A binder at this site had to cover a mixed surface: a helix bearing polar and hydrophobic side chains, short strands, and loops where acids sat beside arginines. The target was a DUF4224 domain-containing protein from Stenotrophomonas, possibly a single domain of it, and the binder was an antibody Fv. All structures and binding outcomes here were computed predictions, not experimental measurements.

Target sequence: MTTPERRKPIDPAVLREGLSAEQRQTVDTLEQFGWQLRFVRRPIFRDAVPVLYDRAGQRYVVVQADGTLDESQTLTIRP

Starting Fv: VH: QVQLQESGPGLVKPSQTLSLTCSFSGFGLSDDDYNAGWIRQPSGKGLEWLAYILSDDGTYYNPSLKSRLTISKDTSKNQVSLKITSVTAADTAVYFCARIHILTFDYWGQGTLVTVSS VL: DIQMTQSTSSLSASVGDRVTITCRASQRINALLAWYQQKPGKAVKLLIYYGNRLQSGVPSRFSGSGSGTDYTLTISSLQQEDFATYFCQQGLSPFSTFGQGTKLEIK

The predicted pose of the binder on its target:
């Protein structure tokens, strides 16, 4: 089978690369409750920072390296 | 202000279907970061989660009861309902509805007692 | 599934006392833990979420702490209205589970 290479920026499996076990558990639970993992910040030499949005895309939560949540809406997010 | 109110039959005979309704005020069930659920408490016992319904109509059920449970919502009435089929005395409990906000039950109703008895 | 254990089922205390209630999870739960207050005939109240965050409208004498598997609810100076049953709940699993409850009674 030939799989076309689409130059899309985000495959859900790629988004999970490098997340801690604690982050994966929390992300998985949030996704089961309808939150969408949209991007992961990957600062150089620092833990990945997964960010999930509600279904309307208006509010988000951040899953910290230890799997805890931050819902403060304080990230600077580029559209 | 957020309020939840359960409504139920009080008394149900064994083998019948128990129907419960929860009415919400102070927020809408279609709000994206709010979901709803049902929890029950048999007399003198702990809390047992029963079901969730999500803003996108997704549903989750406690595996120990899932074949007997149906959760639904009517967003136009701002209501959530739960049905439990084939009830027995083990289903006698106080039934609570609650709002779910990011993995916690942030507001609960006062509860309604349902007794299953002949 | 994740079992939540409150080893103390009943606790006696006097107004003004500092009270601690403990909760242990059968696995690490990433501080996705909430504390609830239950009084007969009343709606259950959320007190603490995410292990240590105080819910709006809850008096500051309530606090939560802990990490991993071990969590604590503290009431720094017990008031008459605080005599109730307290439950912990984990939110890491979609299959929510609660501790058995700790009843706080007047000494």

Numbering runs sequentially along each chain. Binder residues are labelled heavy or light, and all others belong to the target. Each step was made on the template, the best design up to that point, and compared with it computationally.

In the starting model, heavy Y52, heavy L54, heavy I100, heavy L103 and light P94 surrounded target F33. Heavy I102 lay against target W35, V61 and E71, while heavy D32 and heavy D33 faced the charged loop from D54 to R59.

Step 1 introduced heavy S30T, and the ranking stayed about the same. Neither serine nor threonine made lasting contact with the target from this CDR-H1 position, so the added methyl group apparently had nothing to cover. The template was kept.

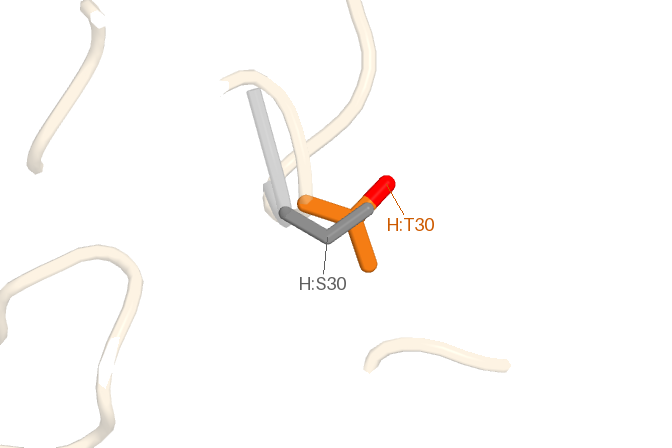
Heavy S30T is shown with the old side chain gray and the new one orange; target residues, blue in close-ups, are too distant to appear here. Dashes in these pictures mark polar contacts in a single prediction; the text follows the consensus of the predictions, so the two can differ.

In step 2, light P94I was predicted to bind far better and became the template. Isoleucine met the same target residues as proline, Q32 and F33, so its larger, branched side chain probably fitted this part of the helix more fully. The gain came although heavy D32 lost its packing against D54 and its hydrogen bond to the A56 backbone, and heavy D33 exchanged its R59 salt bridge for packing against R55.

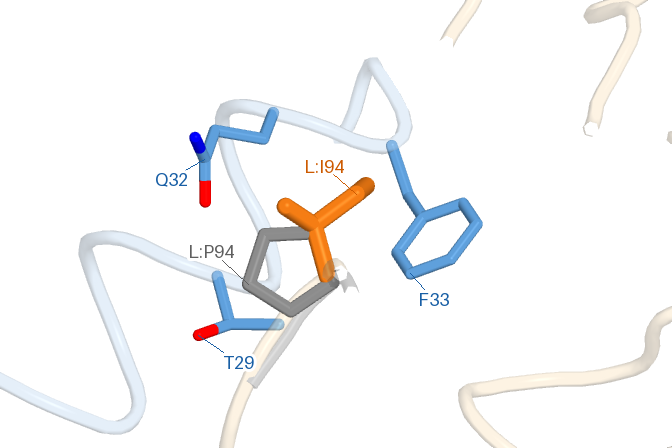
Light P94I is shown beside target T29, Q32 and F33.

Step 3, heavy H101F, left predicted affinity essentially unchanged. The histidine had only grazed target E71, whereas phenylalanine rested against R59. Light Y49 and light R53 gained polar contacts with E71, and heavy D33 left R55. The added contacts brought no evident benefit, and histidine stayed.

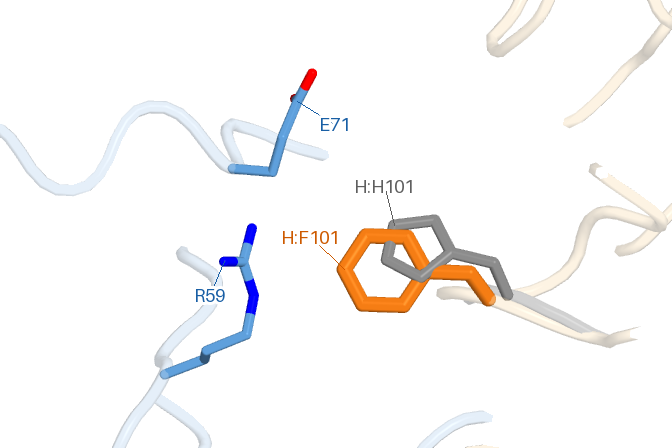
Heavy H101F is shown with target R59 and E71.

Step 4 made heavy D56S, which ranked better and was carried forward. Serine still lay against target R55 but could not keep the aspartate's salt bridge. Heavy D32 paired with that arginine instead and regained its hydrogen bond to the A56 backbone. One reading was that the two acids had competed for R55, and removing one let CDR-H1 settle against the loop.

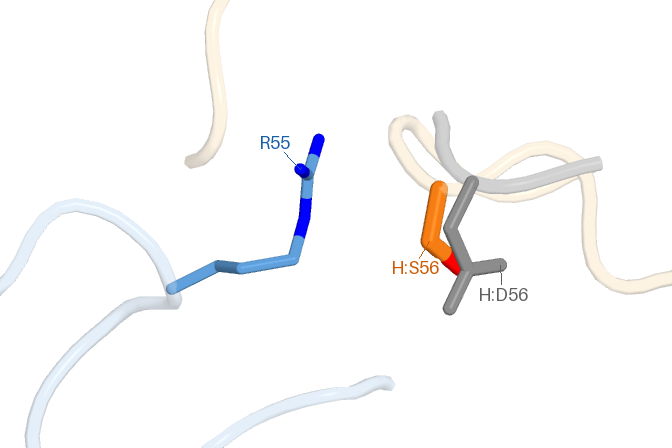
Heavy D56S is shown next to target R55.

Step 5 combined heavy D32G, heavy D33S and light A31G; the calculation had no clear preference. Heavy G32 gave up the R55 salt bridge and the A56 hydrogen bond, while heavy S33 traded the R59 salt bridge for contact with W35 and D54. Light residue 31 remained at the fringe of T68. The ion pairs seemed replaceable, but the template stood.

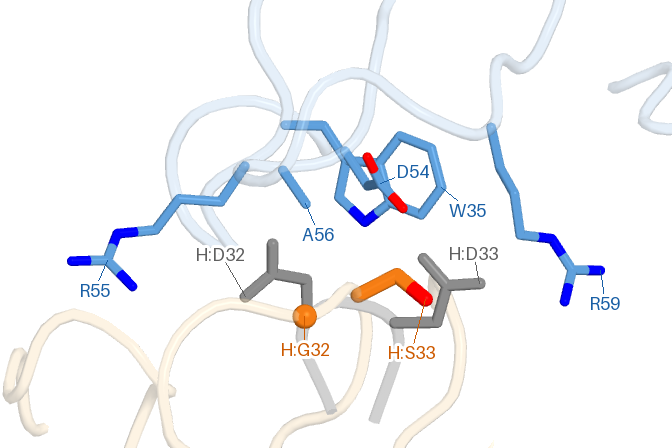
Heavy D33S and heavy D32G are shown with target W35, D54, R55, A56 and R59.

Step 6 repeated heavy H101F, now alongside heavy S56, and ranked level with the template. The ring again reached target R59, while neighbouring heavy I102 lost contact with E71. The two effects may have cancelled, and the substitution was dropped.

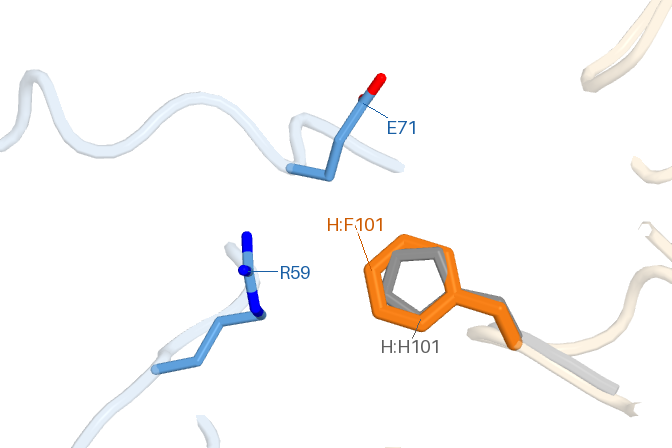
Heavy H101F is drawn with target R59 and E71.

With light S96T in step 7, predicted affinity hardly moved. Neither side chain engaged the target, and heavy L103 slipped away from T29 at no apparent cost. Serine was retained.

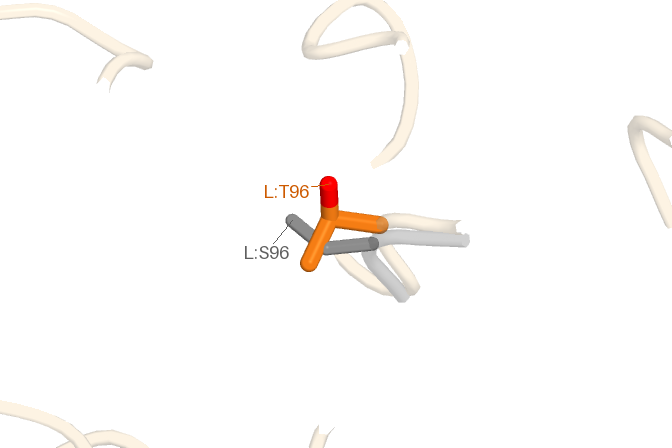
Light S96T is shown with no target residue near enough to draw.

Step 8 brought together heavy D32G, heavy N35D and heavy H101D, and was neither favored nor disfavored. Heavy G32 left the target, and heavy D35, like the asparagine, only brushed F33. Heavy D101 formed a salt bridge with R59 as heavy D33 switched from R59 to R55. Both arginines thus kept an acidic partner, which might explain the tie. The template was unchanged.

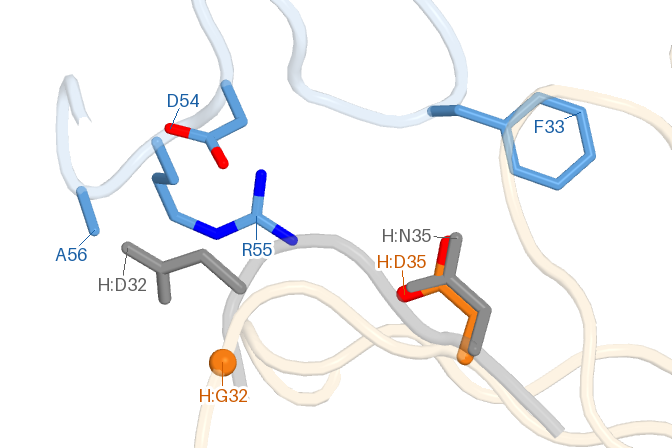
Heavy D32G and heavy N35D are shown with target F33, D54, R55 and A56.

Heavy D33S, alone in step 9, ranked about the same and was not adopted. The aspartate had paired with target R59 but also sat near the like charge of D54. Serine hydrogen-bonded to both, so relief of the repulsion plausibly offset the lost salt bridge.

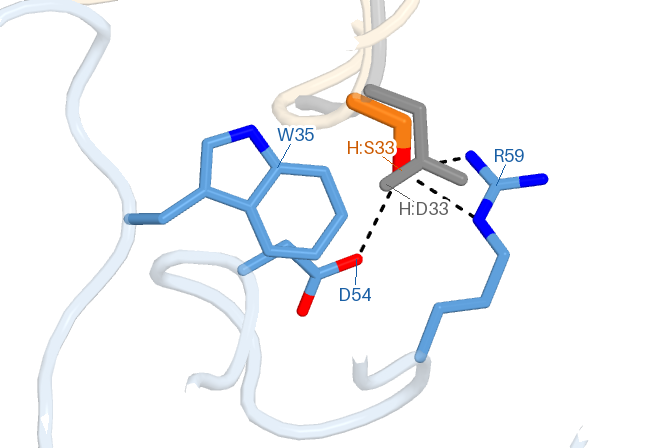
Heavy D33S is shown among target W35, D54 and R59.

Step 10 made heavy N35F, light L92Q and light I94L, and predicted affinity was far lower. Heavy F35 reached target F33, and light Q92 preserved the leucine's contacts with Q25 and T29. However, light L94 and heavy Y60 no longer packed against Q32, and light L32 came off T26. A poorer fit along the helix seemed likely, though no single substitution could be blamed. The set was discarded.

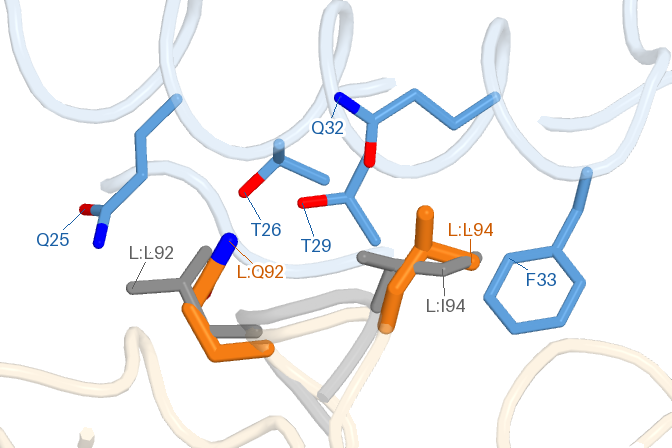
Light L92Q and light I94L are shown with target Q25, T26, T29, Q32 and F33.

In step 11, heavy L54V, heavy I100P and light S93L were together strongly disfavored by the calculation. The shorter heavy V54 scarcely reached target F33, and heavy P100 lost even the isoleucine's faint touch there. Light residue 93 stayed marginal to T29, and heavy D33 lost its R59 salt bridge. Thinner packing around F33 or a proline-constrained CDR-H3 could have been responsible. None of the three was kept.

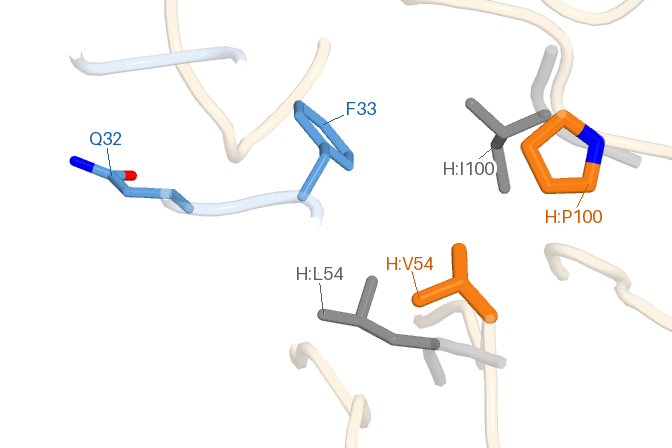
Heavy L54V and heavy I100P are shown near target Q32 and F33.

Step 12 combined heavy N35P, light Y49F and light G91L, and was comparable to the template by the score. Before and after, these positions only skimmed target F33, E71 and T29, respectively. Heavy D32 lost its bonds to R55 and A56, perhaps balanced by heavy D33 bonding to the R55 backbone and heavy I100 closing on F33. The template remained.

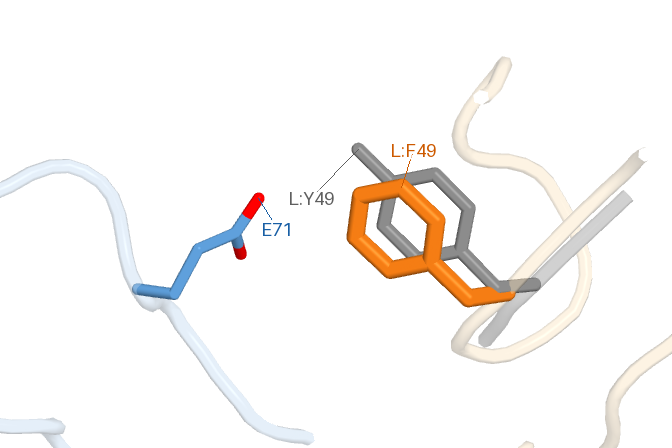
Light Y49F is shown beside target E71.

Step 13, comprising heavy Y60S, heavy L103Y and light S93Q, was predicted to bind about as well as the template. Heavy S60 fell short of target Q32, heavy Y103 kept F33 but lost T29 and L30, and light Q93 stayed peripheral. New hydrogen bonds from heavy N35 to the F33 backbone and from heavy H101 to E71 may have compensated. Nothing was carried forward.

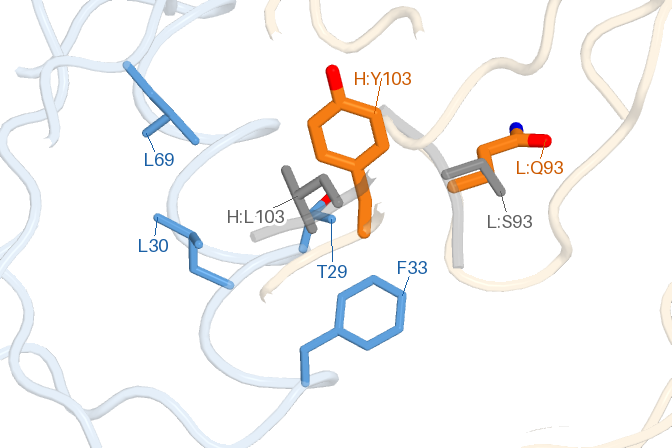
Heavy L103Y and light S93Q are shown with target T29, L30, F33 and L69.

Step 14 introduced heavy D32K, heavy H101K and light L32W, and ranked far worse. Heavy K32 touched only A56, having lost the R55 salt bridge, and heavy K101 found no partner. Light W32 kept T26 and L69 and added a hydrogen bond to T26, but CDR-H3 lost packing against L30, V61 and E71. Crowding by the indole and repulsion between the lysines and the target's arginines were both possible causes. The set was rejected.

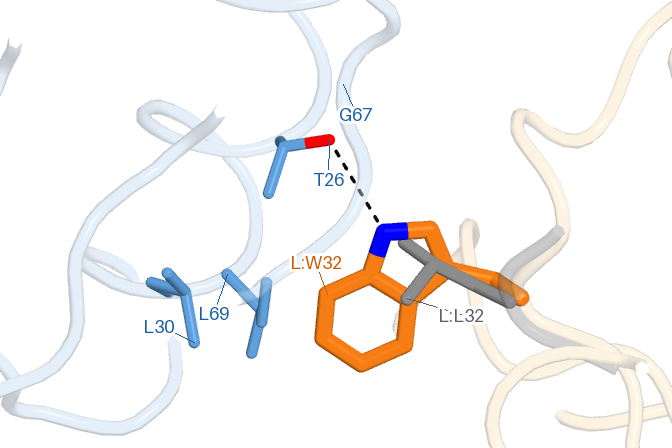
Light L32W is shown with target T26, L30, G67 and L69.

For heavy D32G, heavy N35S and light R53K in step 15, the ranking showed little change. Heavy G32 lost contact with the charged loop, heavy S35 remained barely within reach of F33, and light K53 lacked the arginine's hydrogen bond to the L69 backbone. The salt bridge from heavy D33 to R59 also went, suggesting that these polar contacts contributed little overall. The template stayed.

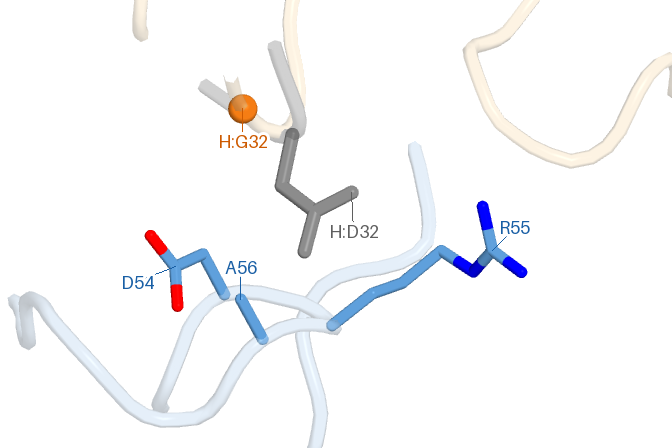
Heavy D32G is shown facing target D54, R55 and A56.

Step 16 combined heavy Y60H, heavy T104R and light G51A; the result was superior by the score and became the template. Heavy H60 preserved the tyrosine's packing and backbone hydrogen bond at Q32. Heavy R104 formed a salt bridge with E71, where threonine had made no steady contact, and light residue 51 stayed off the target. Heavy D33, heavy I100 and heavy L103 gained packing against W35, F33 and L69, respectively, though the last left T29. The new ion pair was a plausible contributor, but it was never tested alone.

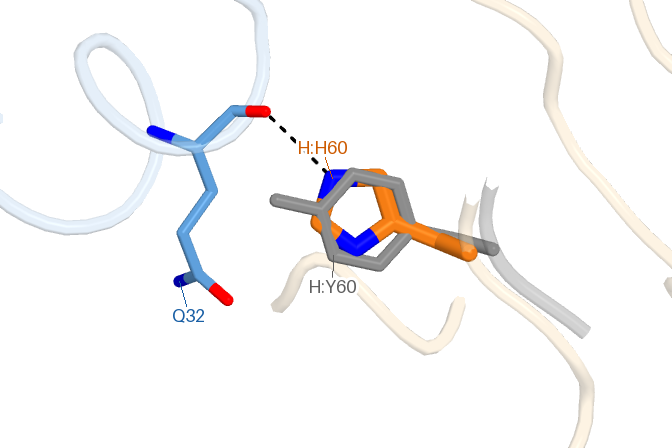
Heavy Y60H is shown against target Q32.

Step 17 tried heavy H101Y, with no appreciable shift in predicted affinity. Tyrosine hydrogen-bonded to target R59, where histidine had merely skirted E71, and heavy D33 came off W35. As with phenylalanine, reaching R59 gave no net advantage, so histidine remained.

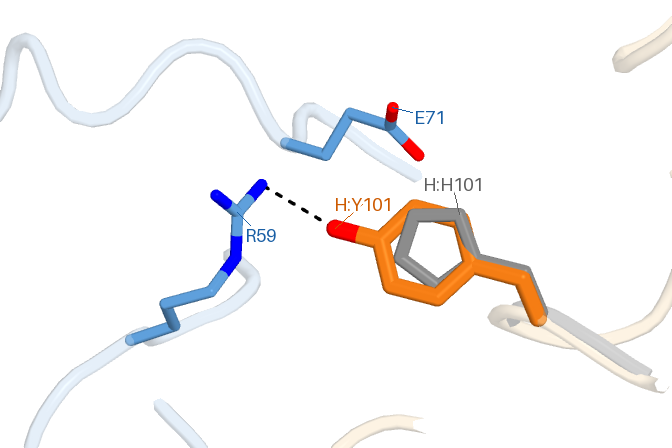
Heavy H101Y is shown with target R59 and E71.

In step 18, heavy D32G alone ranked on a par with the template and was not retained. Glycine lost the packing against D54 and R55 and the hydrogen bond to A56, but also removed a negative charge near D54. That relief, with new contacts from heavy D33 to D54 and from the heavy S55 backbone to R55, may have covered the loss.

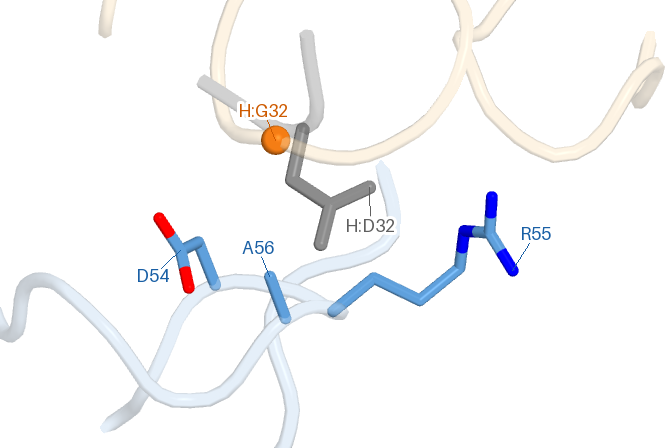
Heavy D32G is drawn with target D54, R55 and A56.

The best design was the template from step 16, carrying heavy D56S, heavy Y60H, heavy T104R, light G51A and light P94I. It was predicted to bind far better than the starting Fv, and its interface was modelled with confidence.

Final Fv: VH: QVQLQESGPGLVKPSQTLSLTCSFSGFGLSDDDYNAGWIRQPSGKGLEWLAYILSSDGTHYNPSLKSRLTISKDTSKNQVSLKITSVTAADTAVYFCARIHILRFDYWGQGTLVTVSS VL: DIQMTQSTSSLSASVGDRVTITCRASQRINALLAWYQQKPGKAVKLLIYYANRLQSGVPSRFSGSGSGTDYTLTISSLQQEDFATYFCQQGLSIFSTFGQGTKLEIK

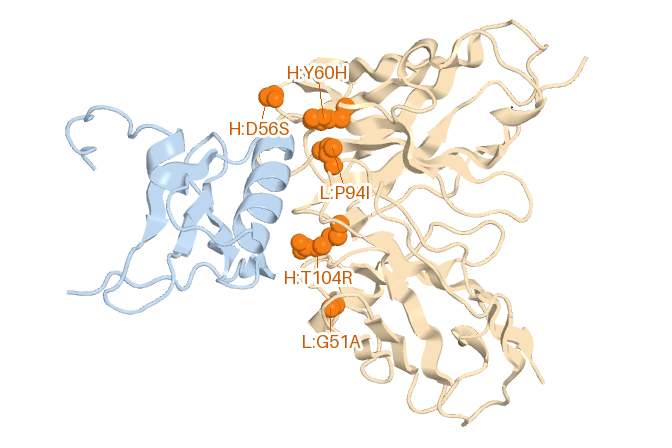
The whole final complex is shown with the target pale blue, the binder pale orange and the side chains that differ from the start as orange spheres.

The predictions favored a close hydrophobic fit around target Q32 and F33. Isoleucine at light 94 gave the largest gain, joining heavy Y52, heavy L54, heavy I100 and heavy L103 around F33, while either tyrosine or histidine at heavy 60 bonded to the Q32 backbone. Heavy I102, light L32 and light Y50 covered the adjoining surface at W35, V61 and L69, and light N30 hydrogen-bonded to the helix, although none of these four was varied alone.

Among the charged contacts, the calculation favored neutral serine over aspartate at heavy 56, beside R55, and a combination that placed arginine at heavy 104, opposite E71. It was largely indifferent to removing the acids at heavy 32 and heavy 33, or to reaching R59 from heavy 101. The changes to avoid were seen only in combinations: those that loosened packing on Q32 and T26, those that shortened heavy L54 while putting proline at heavy 100, and those that paired lysines near the target's arginines with a bulky ring at light 32.